# A Four-Helix Minibinder Against an ArsR-Family Regulator

## The starting design and how it sits

The target is an ArsR-family transcriptional regulator from Halobacteria, a family of DNA-binding proteins that often respond to metals.

Target sequence: MGDSEDSDDERDDTGKFTEKYPASAFLDALRNLGGAAGTADVADEIGCPQRTAYHRLSNLRDDGQIDSRQVGGAMLWVVENGG

The binder is a 94-residue helical minibinder.

Starting binder sequence: NDEEEAEGGEGNAEDLLPIADDFVDLVNKNAGASAAVFIRGLRRLRRKARKKSRRAVRLFNRAIRRQKKVADKQASALADRYLLRFMSLIEELA

Predicted structure:
């Protein structure tokens, strides 16, 4: 597993690659999707795993920049317009 | 409601990533569902974690216990909170 071994270059280590997905990219993705979208659709728009999208979107929600709600049994992330 | 015993050691982040994906799916697709729905899903996730990580199994045990004590309208929010704790566990193991 840790054998990717080409080195502990920052790209393989990914500790610094979290900057690759800035918060603004997730906000932009939500706006591109019409202001509300499920985690899967945001992940597809960004090109990241759903778990990554969920984590980043949850941080934005905790910061007060977006909200989440339920619609028809699905969880949706919603951009706040005022702000 | 019986707590399961873990068979794995501390685990590693890579083994838990597929479980995190399943947990995200549970939360995303069952918004507003009852505690019973989440308890069933959490038991399935715990079974997958059993041979992977002691800490993950303990987390799922706790999540299930909490789901049994909340009203159904709180069940989704509680599952959301435990998913985030599960992701924090993965980061600690990474």
């Amino acid at each position: 597993m840790g054998d990717s071994e080409d080195s502990d270059d920052e790209r393989d280590d990914t500790g610094k690659f979290t900057e690759k997905y800035p918060a603004s990219a997730f906000l932009d993705a939500l706006r591109n999707l019409g202001g509300a979208a499920g985690t899967a659709d945001v992940a597809d728009e960004i090109g990241c795993p759903q778990r990554t999208a969920y984590h980043r979107l949850s941080n934005l929600r905790d910061d007060g920049q977006i909200d989440s709600r339920q619609v028809g049994g699905a969880m949706l992330w919603v951009v706040e317009n005022g702000g | 409601n019986d707590e399961e015993e873990a068979e794995g050691g501390e685990g590693n982040a890579e083994d838990l990533l597929p479980i995190a994906d399943d947990f995200v799916d549970l939360v995303n697709k069952n918004a507003g569902a009852s505690a019973a729905v989440f308890i069933r899903g959490l038991r399935r996730l715990r079974r997958k974690a059993r041979k992977k990580s002691r800490r993950a199994v303990r987390l799922f045990n706790r999540a299930i216990r909490r789901q049994k004590k909340v009203a159904d309208k709180q069940a989704s929010a509680l599952a959301d909170r435990y998913l985030l704790r599960f992701m924090s566990l993965i980061e600690e193991l990474a």

Every structure here, and every gain, loss or null effect, was computed rather than measured.

In the modelled complex, binder helices 1 and 4 lay against target helix residues, chiefly R51, Y54 and H55. From helix 1, L17, A20, D21 and V24 packed on target R51, and D21 also formed a salt bridge with it. V24 and V27 packed on target Y54, while N28 hydrogen-bonded to target T39. From helix 4, L83, L84 and M87 covered Y54, and D80 hydrogen-bonded to Y54 and formed a salt bridge with target R61. Between helix 1 and the next helix, the loop residues N30, A31 and G32 met the target around Q70, G73, A74 and M75.

This design was the first template. A mutant replaced it only if it scored better.

## Helix 4 and helix 1 over R51 and Y54

The first mutant carried M87W. In the template, binder M87 packed on target R51, Y54 and H55. The mutation is predicted to be strongly damaging, so the template stayed. W87 still packed on R51 and gained a hydrogen bond to H55, but its packing on Y54 was gone, as was the backbone hydrogen bond between binder N30 and target G73. The bulkier indole probably fitted poorly beside Y54.

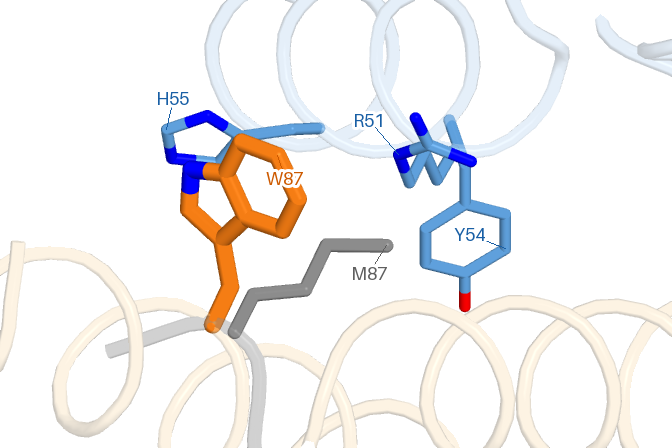
Close-up of M87W with target R51, Y54 and H55; the old side chain is gray, the new one orange and the target's residues blue. Only one of the repeated predictions is pictured each time, with dashes for its possible hydrogen bonds; only those that persist from model to model count as bonds in the text.

The next mutant combined D21S/L83A/L84T. D21 packed on and formed a salt bridge with target R51, L83 packed on Y54, and L84 packed on Y54 and S58. Together the mutations underperformed the template in silico by a wide margin, and it was kept. The model settled on no reliable placement, so new contacts cannot be read. Losing a negative charge and two large hydrophobic side chains is a likely cause, though the shares cannot be separated.

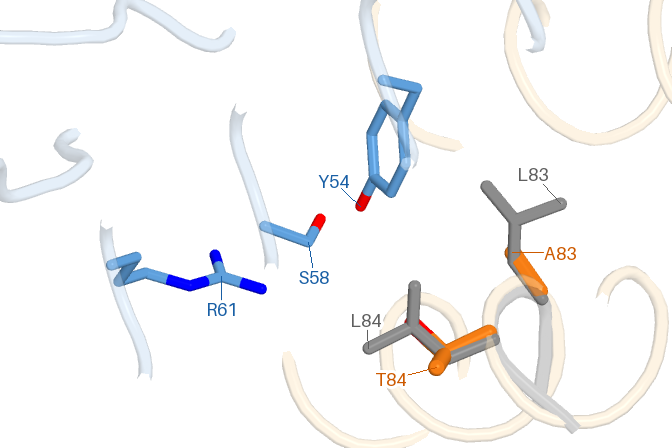
Close-up of L84T and L83A laid onto the earlier design's pose, with target Y54, S58 and R61.

## The first loop and position 83

K29R/G32L/L83F came next. K29, at the end of helix 1, made slight contact with target G73; G32 hydrogen-bonded to Q70 through its own backbone; L83 packed on Y54. The trio is predicted to be very harmful, and the template was unchanged. Its binding pose was too uncertain to interpret. All three side chains grew, so crowding is possible, but no single mutation can be blamed.

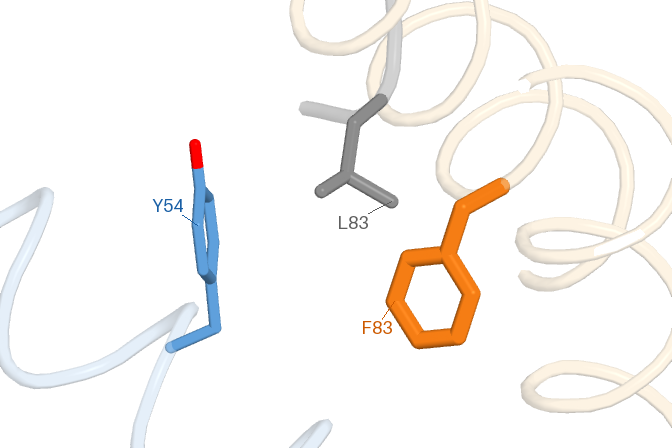
Close-up of L83F laid onto the earlier design's pose, with target Y54.

L83P was then tried alone, at the same leucine on Y54. This mutant was inferior by the score, though not drastically, and the template held. P83 still packed on Y54, D80 gained a backbone hydrogen bond to Y54, and L84 newly packed on H55. The N30–G73 backbone bond was lost. Proline disfavors regular helix, which may have cost more than the new contacts returned.

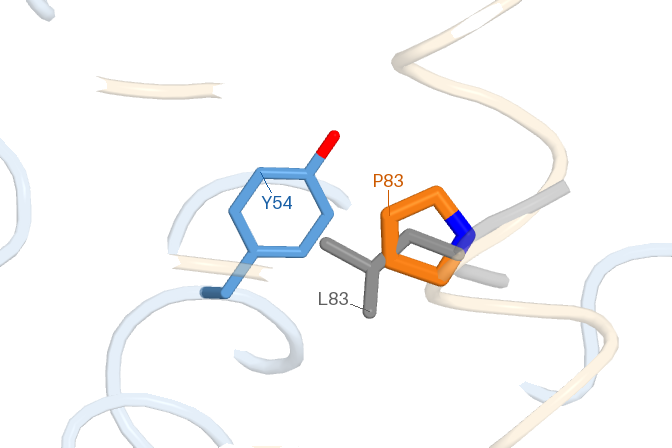
Close-up of L83P, with the old binder laid onto the new pose, and target Y54.

## The hydrophobic patch around Y54

V24I/D80Q/M87F changed three positions at once. V24 packed on target R51 and Y54, D80 held its hydrogen bond to Y54 and salt bridge with R61, and M87 covered R51, Y54 and H55. The mutant is predicted to diminish binding severely, leaving the template in place. No dependable interface emerged. Glutamine is neutral and cannot keep the salt bridge with R61, which may have contributed; the other two mutations remain untested by this result.

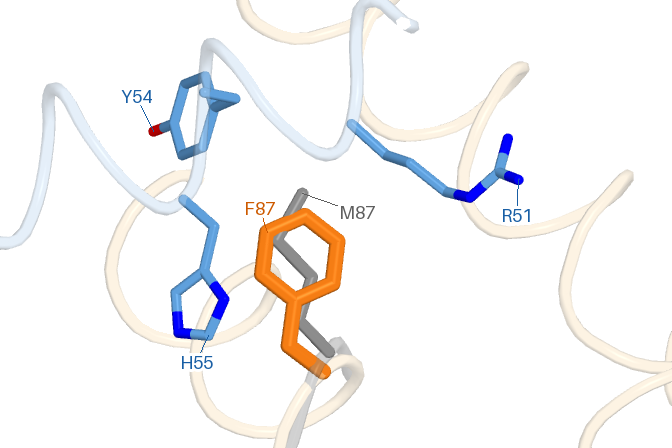
Close-up of M87F with target R51, Y54 and H55.

V24F isolated the helix 1 valine that packed on R51 and Y54. On its own, the mutation is predicted to be highly damaging, and the template did not change. Phenylalanine is much larger than valine, so a lack of room is the likely reason, although the pose was too unsure to show it.

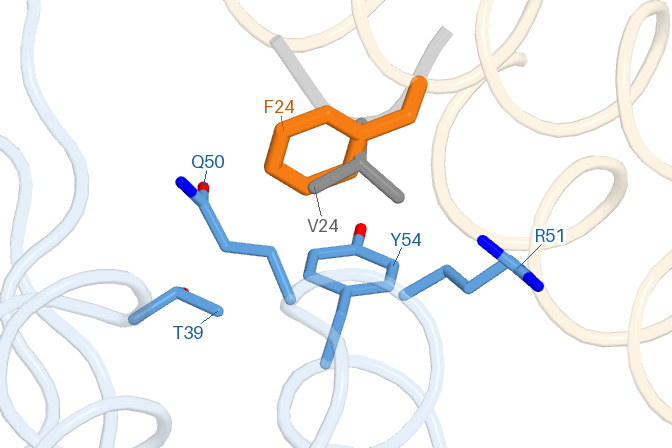
Close-up of V24F with target T39, Q50, R51 and Y54.

L17Y/M87F/S88D followed. L17 packed on target R51, M87 on R51, Y54 and H55, and S88 had no steady target contact. This mutant outperformed the template in silico and became the new template, carrying Y17, F87 and D88. Y17 and F87 kept the contacts of the residues they replaced, while D88 still made none that lasted. N28 now packed on Y54, and L84 no longer did. Aromatic side chains may suit this patch, but the credit cannot be divided among the three.

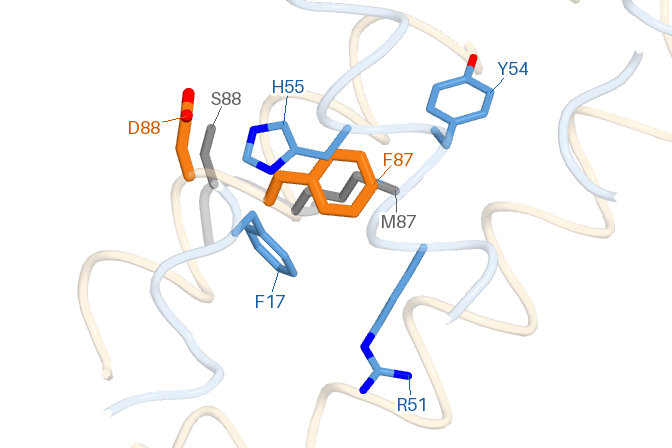
Close-up of M87F and S88D with target F17, R51, Y54 and H55.

Against this template, L83F was tested alone where L83 packed on Y54. It is predicted to be very harmful, so the template was retained. F83 reached R51, Y54 and H55, and N28 and D80 gained contacts, but the whole pose shifted and F87 lost its packing on Y54. The larger ring probably competed with F87 for space. More contacts did not mean a better score.

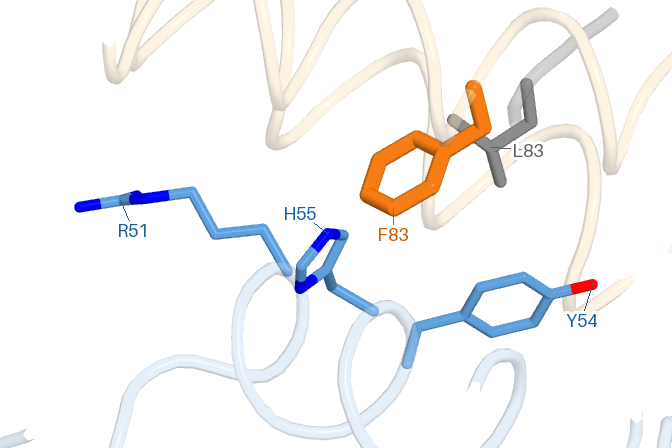
Close-up of L83F with target R51, Y54 and H55.

## Charged and polar positions

D21K/N28D/E91D came next. D21 packed on and formed a salt bridge with R51; N28 hydrogen-bonded to T39, packed on Y54 and shared a backbone hydrogen bond with M75; E91 lightly touched G15 and H55. The combination was far inferior by the score, and the template remained. No trustworthy pose was found. Lysine at 21 would place positive charge near positive R51, a plausible source of repulsion, but the other mutations may also have mattered.

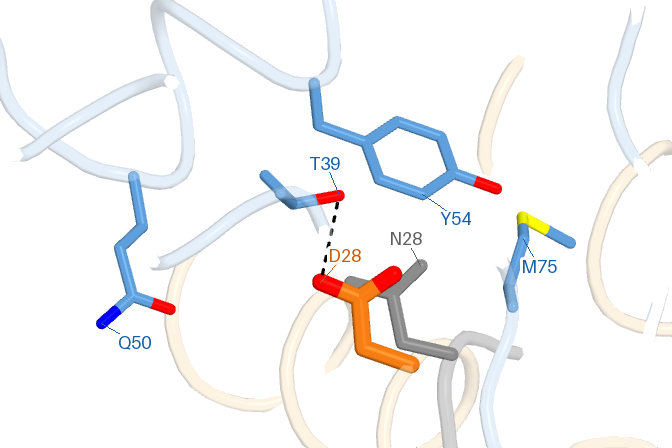
Close-up of N28D with target T39, Q50, Y54 and M75.

Y17F/D21E/D80N altered the tyrosine packing on R51, the aspartate paired with R51, and the aspartate bound to Y54 and R61. The mutant is predicted to be severely damaging, and the template carried on. Its placement was again unclear. D80N removes the charge that paired with R61, which may explain part of the loss; D21E keeps its charge, and its own effect is unknown.

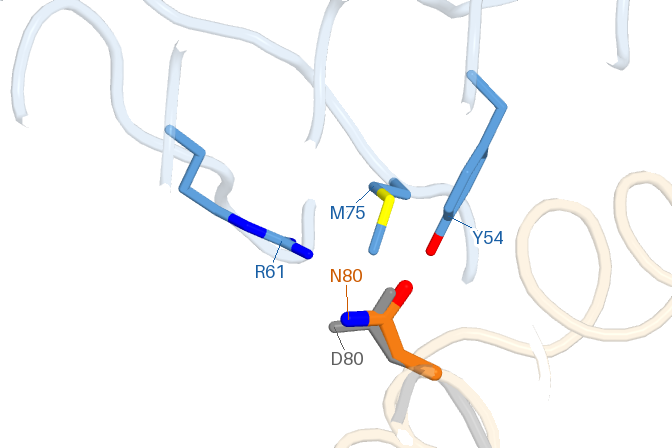
Close-up of D80N laid onto the earlier design's pose, with target Y54, R61 and M75.

## The loop against the strands

A31Y changed the loop alanine that packed on target Q70, A74 and M75 and shared a backbone hydrogen bond with G73. The mutation is predicted to be harmful, to a moderate degree, and was not carried forward. Y31 kept the backbone bond, gained a hydrogen bond to S68 and packing on R69, and lost its packing on A74. The larger side chain may simply have fitted this close contact less well.

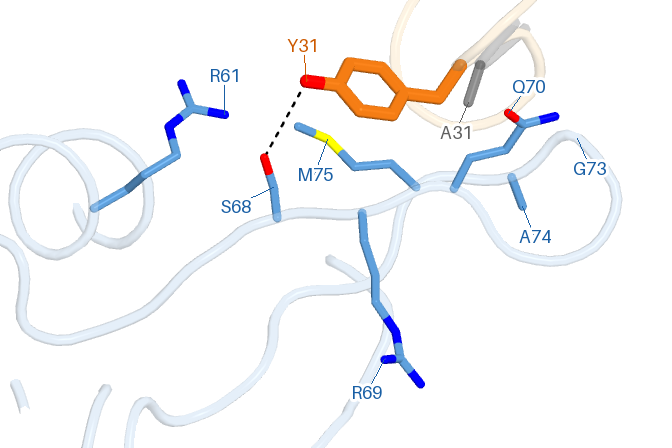
Close-up of A31Y with target R61, S68, R69, Q70, G73, A74 and M75.

## The end of helix 1 and its neighbors

Y17R/N28A/F87L touched three contact residues: Y17 on R51; N28 on T39, Y54 and M75; and F87 on R51, Y54 and H55. Together they are predicted to diminish binding greatly, so the template stood. The modelled interface was not reliable. Arginine at 17 would face like-charged R51, and alanine at 28 cannot make a side-chain hydrogen bond; either could have hurt.

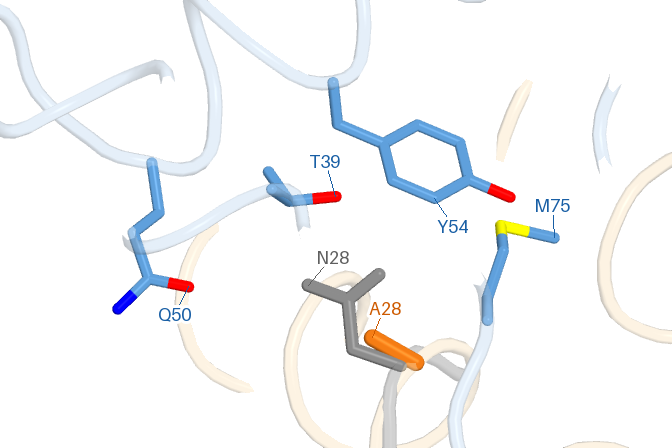
Close-up of N28A laid onto the earlier design's pose, with target T39, Q50, Y54 and M75.

N28S then changed position 28 alone, where asparagine bonded to T39 and M75 and packed on Y54. The mutation is predicted to be advantageous, and this mutant became the template. S28 kept the hydrogen bond to T39 and the backbone bond with M75, but gave up the packing on Y54. A small polar side chain may satisfy T39 with less crowding.

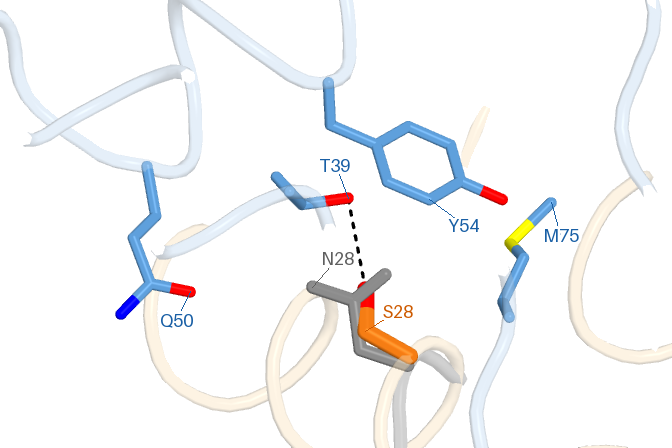
Close-up of N28S with target T39, Q50, Y54 and M75.

D80P replaced the helix 4 aspartate that hydrogen-bonded to Y54 and formed a salt bridge with R61. It greatly underperformed in silico, and the template with S28 was kept. No firm pose was available. Proline has no charge to offer R61 and also tends to disturb a helix, so both effects are likely.

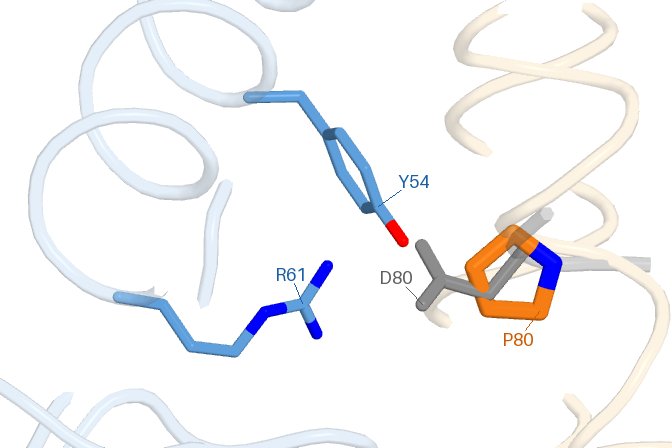
Close-up of D80P laid onto the earlier design's pose, with target Y54 and R61.

A31L returned to the loop alanine on Q70, A74 and M75. The mutation is predicted to be strongly damaging, and the template was unaltered. L31 preserved every listed contact of A31, including the backbone bond with G73, yet S28 lost its hydrogen bond to T39. Added bulk may have disturbed its surroundings, but the contacts only partly explain so large a drop.

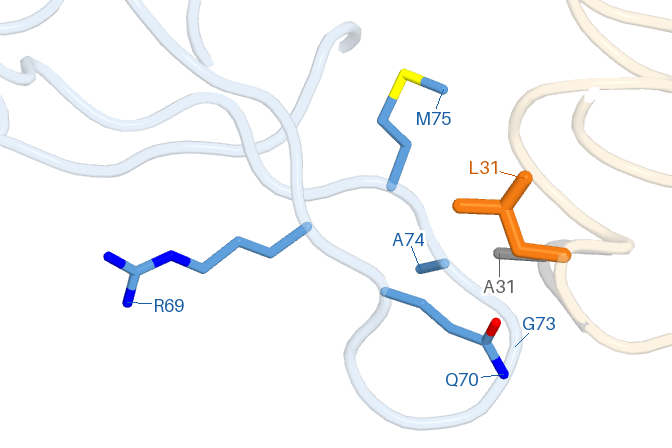
Close-up of A31L with target R69, Q70, G73, A74 and M75.

## R51 and the aromatic position on helix 4

D21S tested the aspartate by itself. In this template, D21 packed on R51, formed a salt bridge with it, and hydrogen-bonded to its backbone. The mutant was far inferior by the score, and the template persisted. Its pose could not be trusted, but serine carries no charge, so loss of the salt bridge is the simplest explanation.

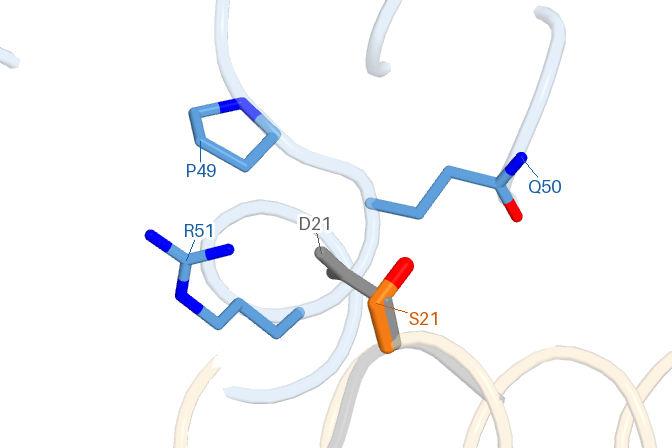
Close-up of D21S laid onto the earlier design's pose, with target P49, Q50 and R51.

F87W changed the phenylalanine that packed on R51, Y54 and H55. It is predicted to be very damaging and was not adopted. W87 kept R51 and H55 but lost Y54, as tryptophan had done in the starting design. Its greater size probably suits this position poorly.

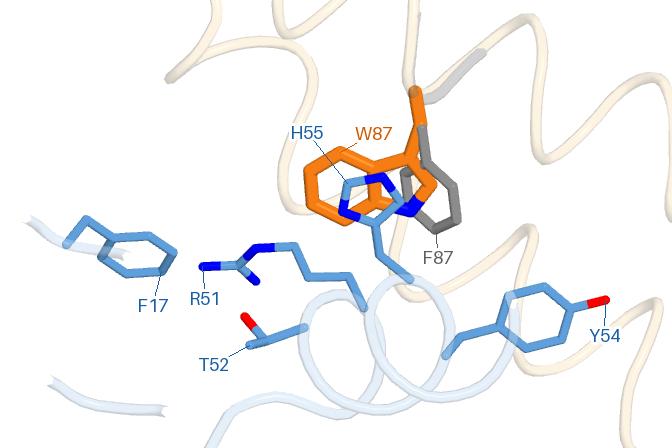
Close-up of F87W with target F17, R51, T52, Y54 and H55.

## The final design

The overall best was therefore the mutant that added N28S to L17Y/M87F/S88D. It is predicted to be superior to the starting design by a large margin, with a confidently modelled interface.

Final binder sequence: NDEEEAEGGEGNAEDLYPIADDFVDLVSKNAGASAAVFIRGLRRLRRKARKKSRRAVRLFNRAIRRQKKVADKQASALADRYLLRFFDLIEELA

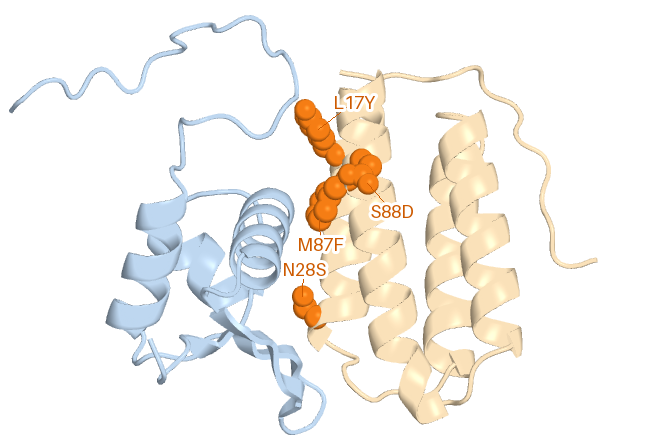
The whole final complex, with the target pale blue, the binder pale orange, and the side chains that differ from the start shown as orange spheres.

## What this target wants from a binder

The predictions favor an acidic residue at each end of the main contact patch. D21 pairs with target R51, and its loss alone was costly. D80 pairs with R61 and bonds to Y54; every replacement tried there scored far worse, though only proline was tested alone.

Between them, the predictions favor hydrophobic side chains of fitted size around Y54. Valine at 24 and leucine at 83 outscored phenylalanine, and leucine at 83 also outscored proline. At 87, phenylalanine belongs to the best design, while tryptophan lost Y54 and scored far worse in both templates. Tyrosine at 17 is promising, but its gain came alongside M87F and S88D, so its own value is unproven.

Near T39, a small polar residue is favored: serine at 28 outscored asparagine. At loop position 31, alanine is favored over tyrosine and leucine, beside a backbone bond to G73.

The patterns to avoid are lost acidic charge facing R51 or R61, and extra bulk at 24, 31, 83 or 87. A longer contact list is no guarantee: L83F gained contacts and still scored far worse.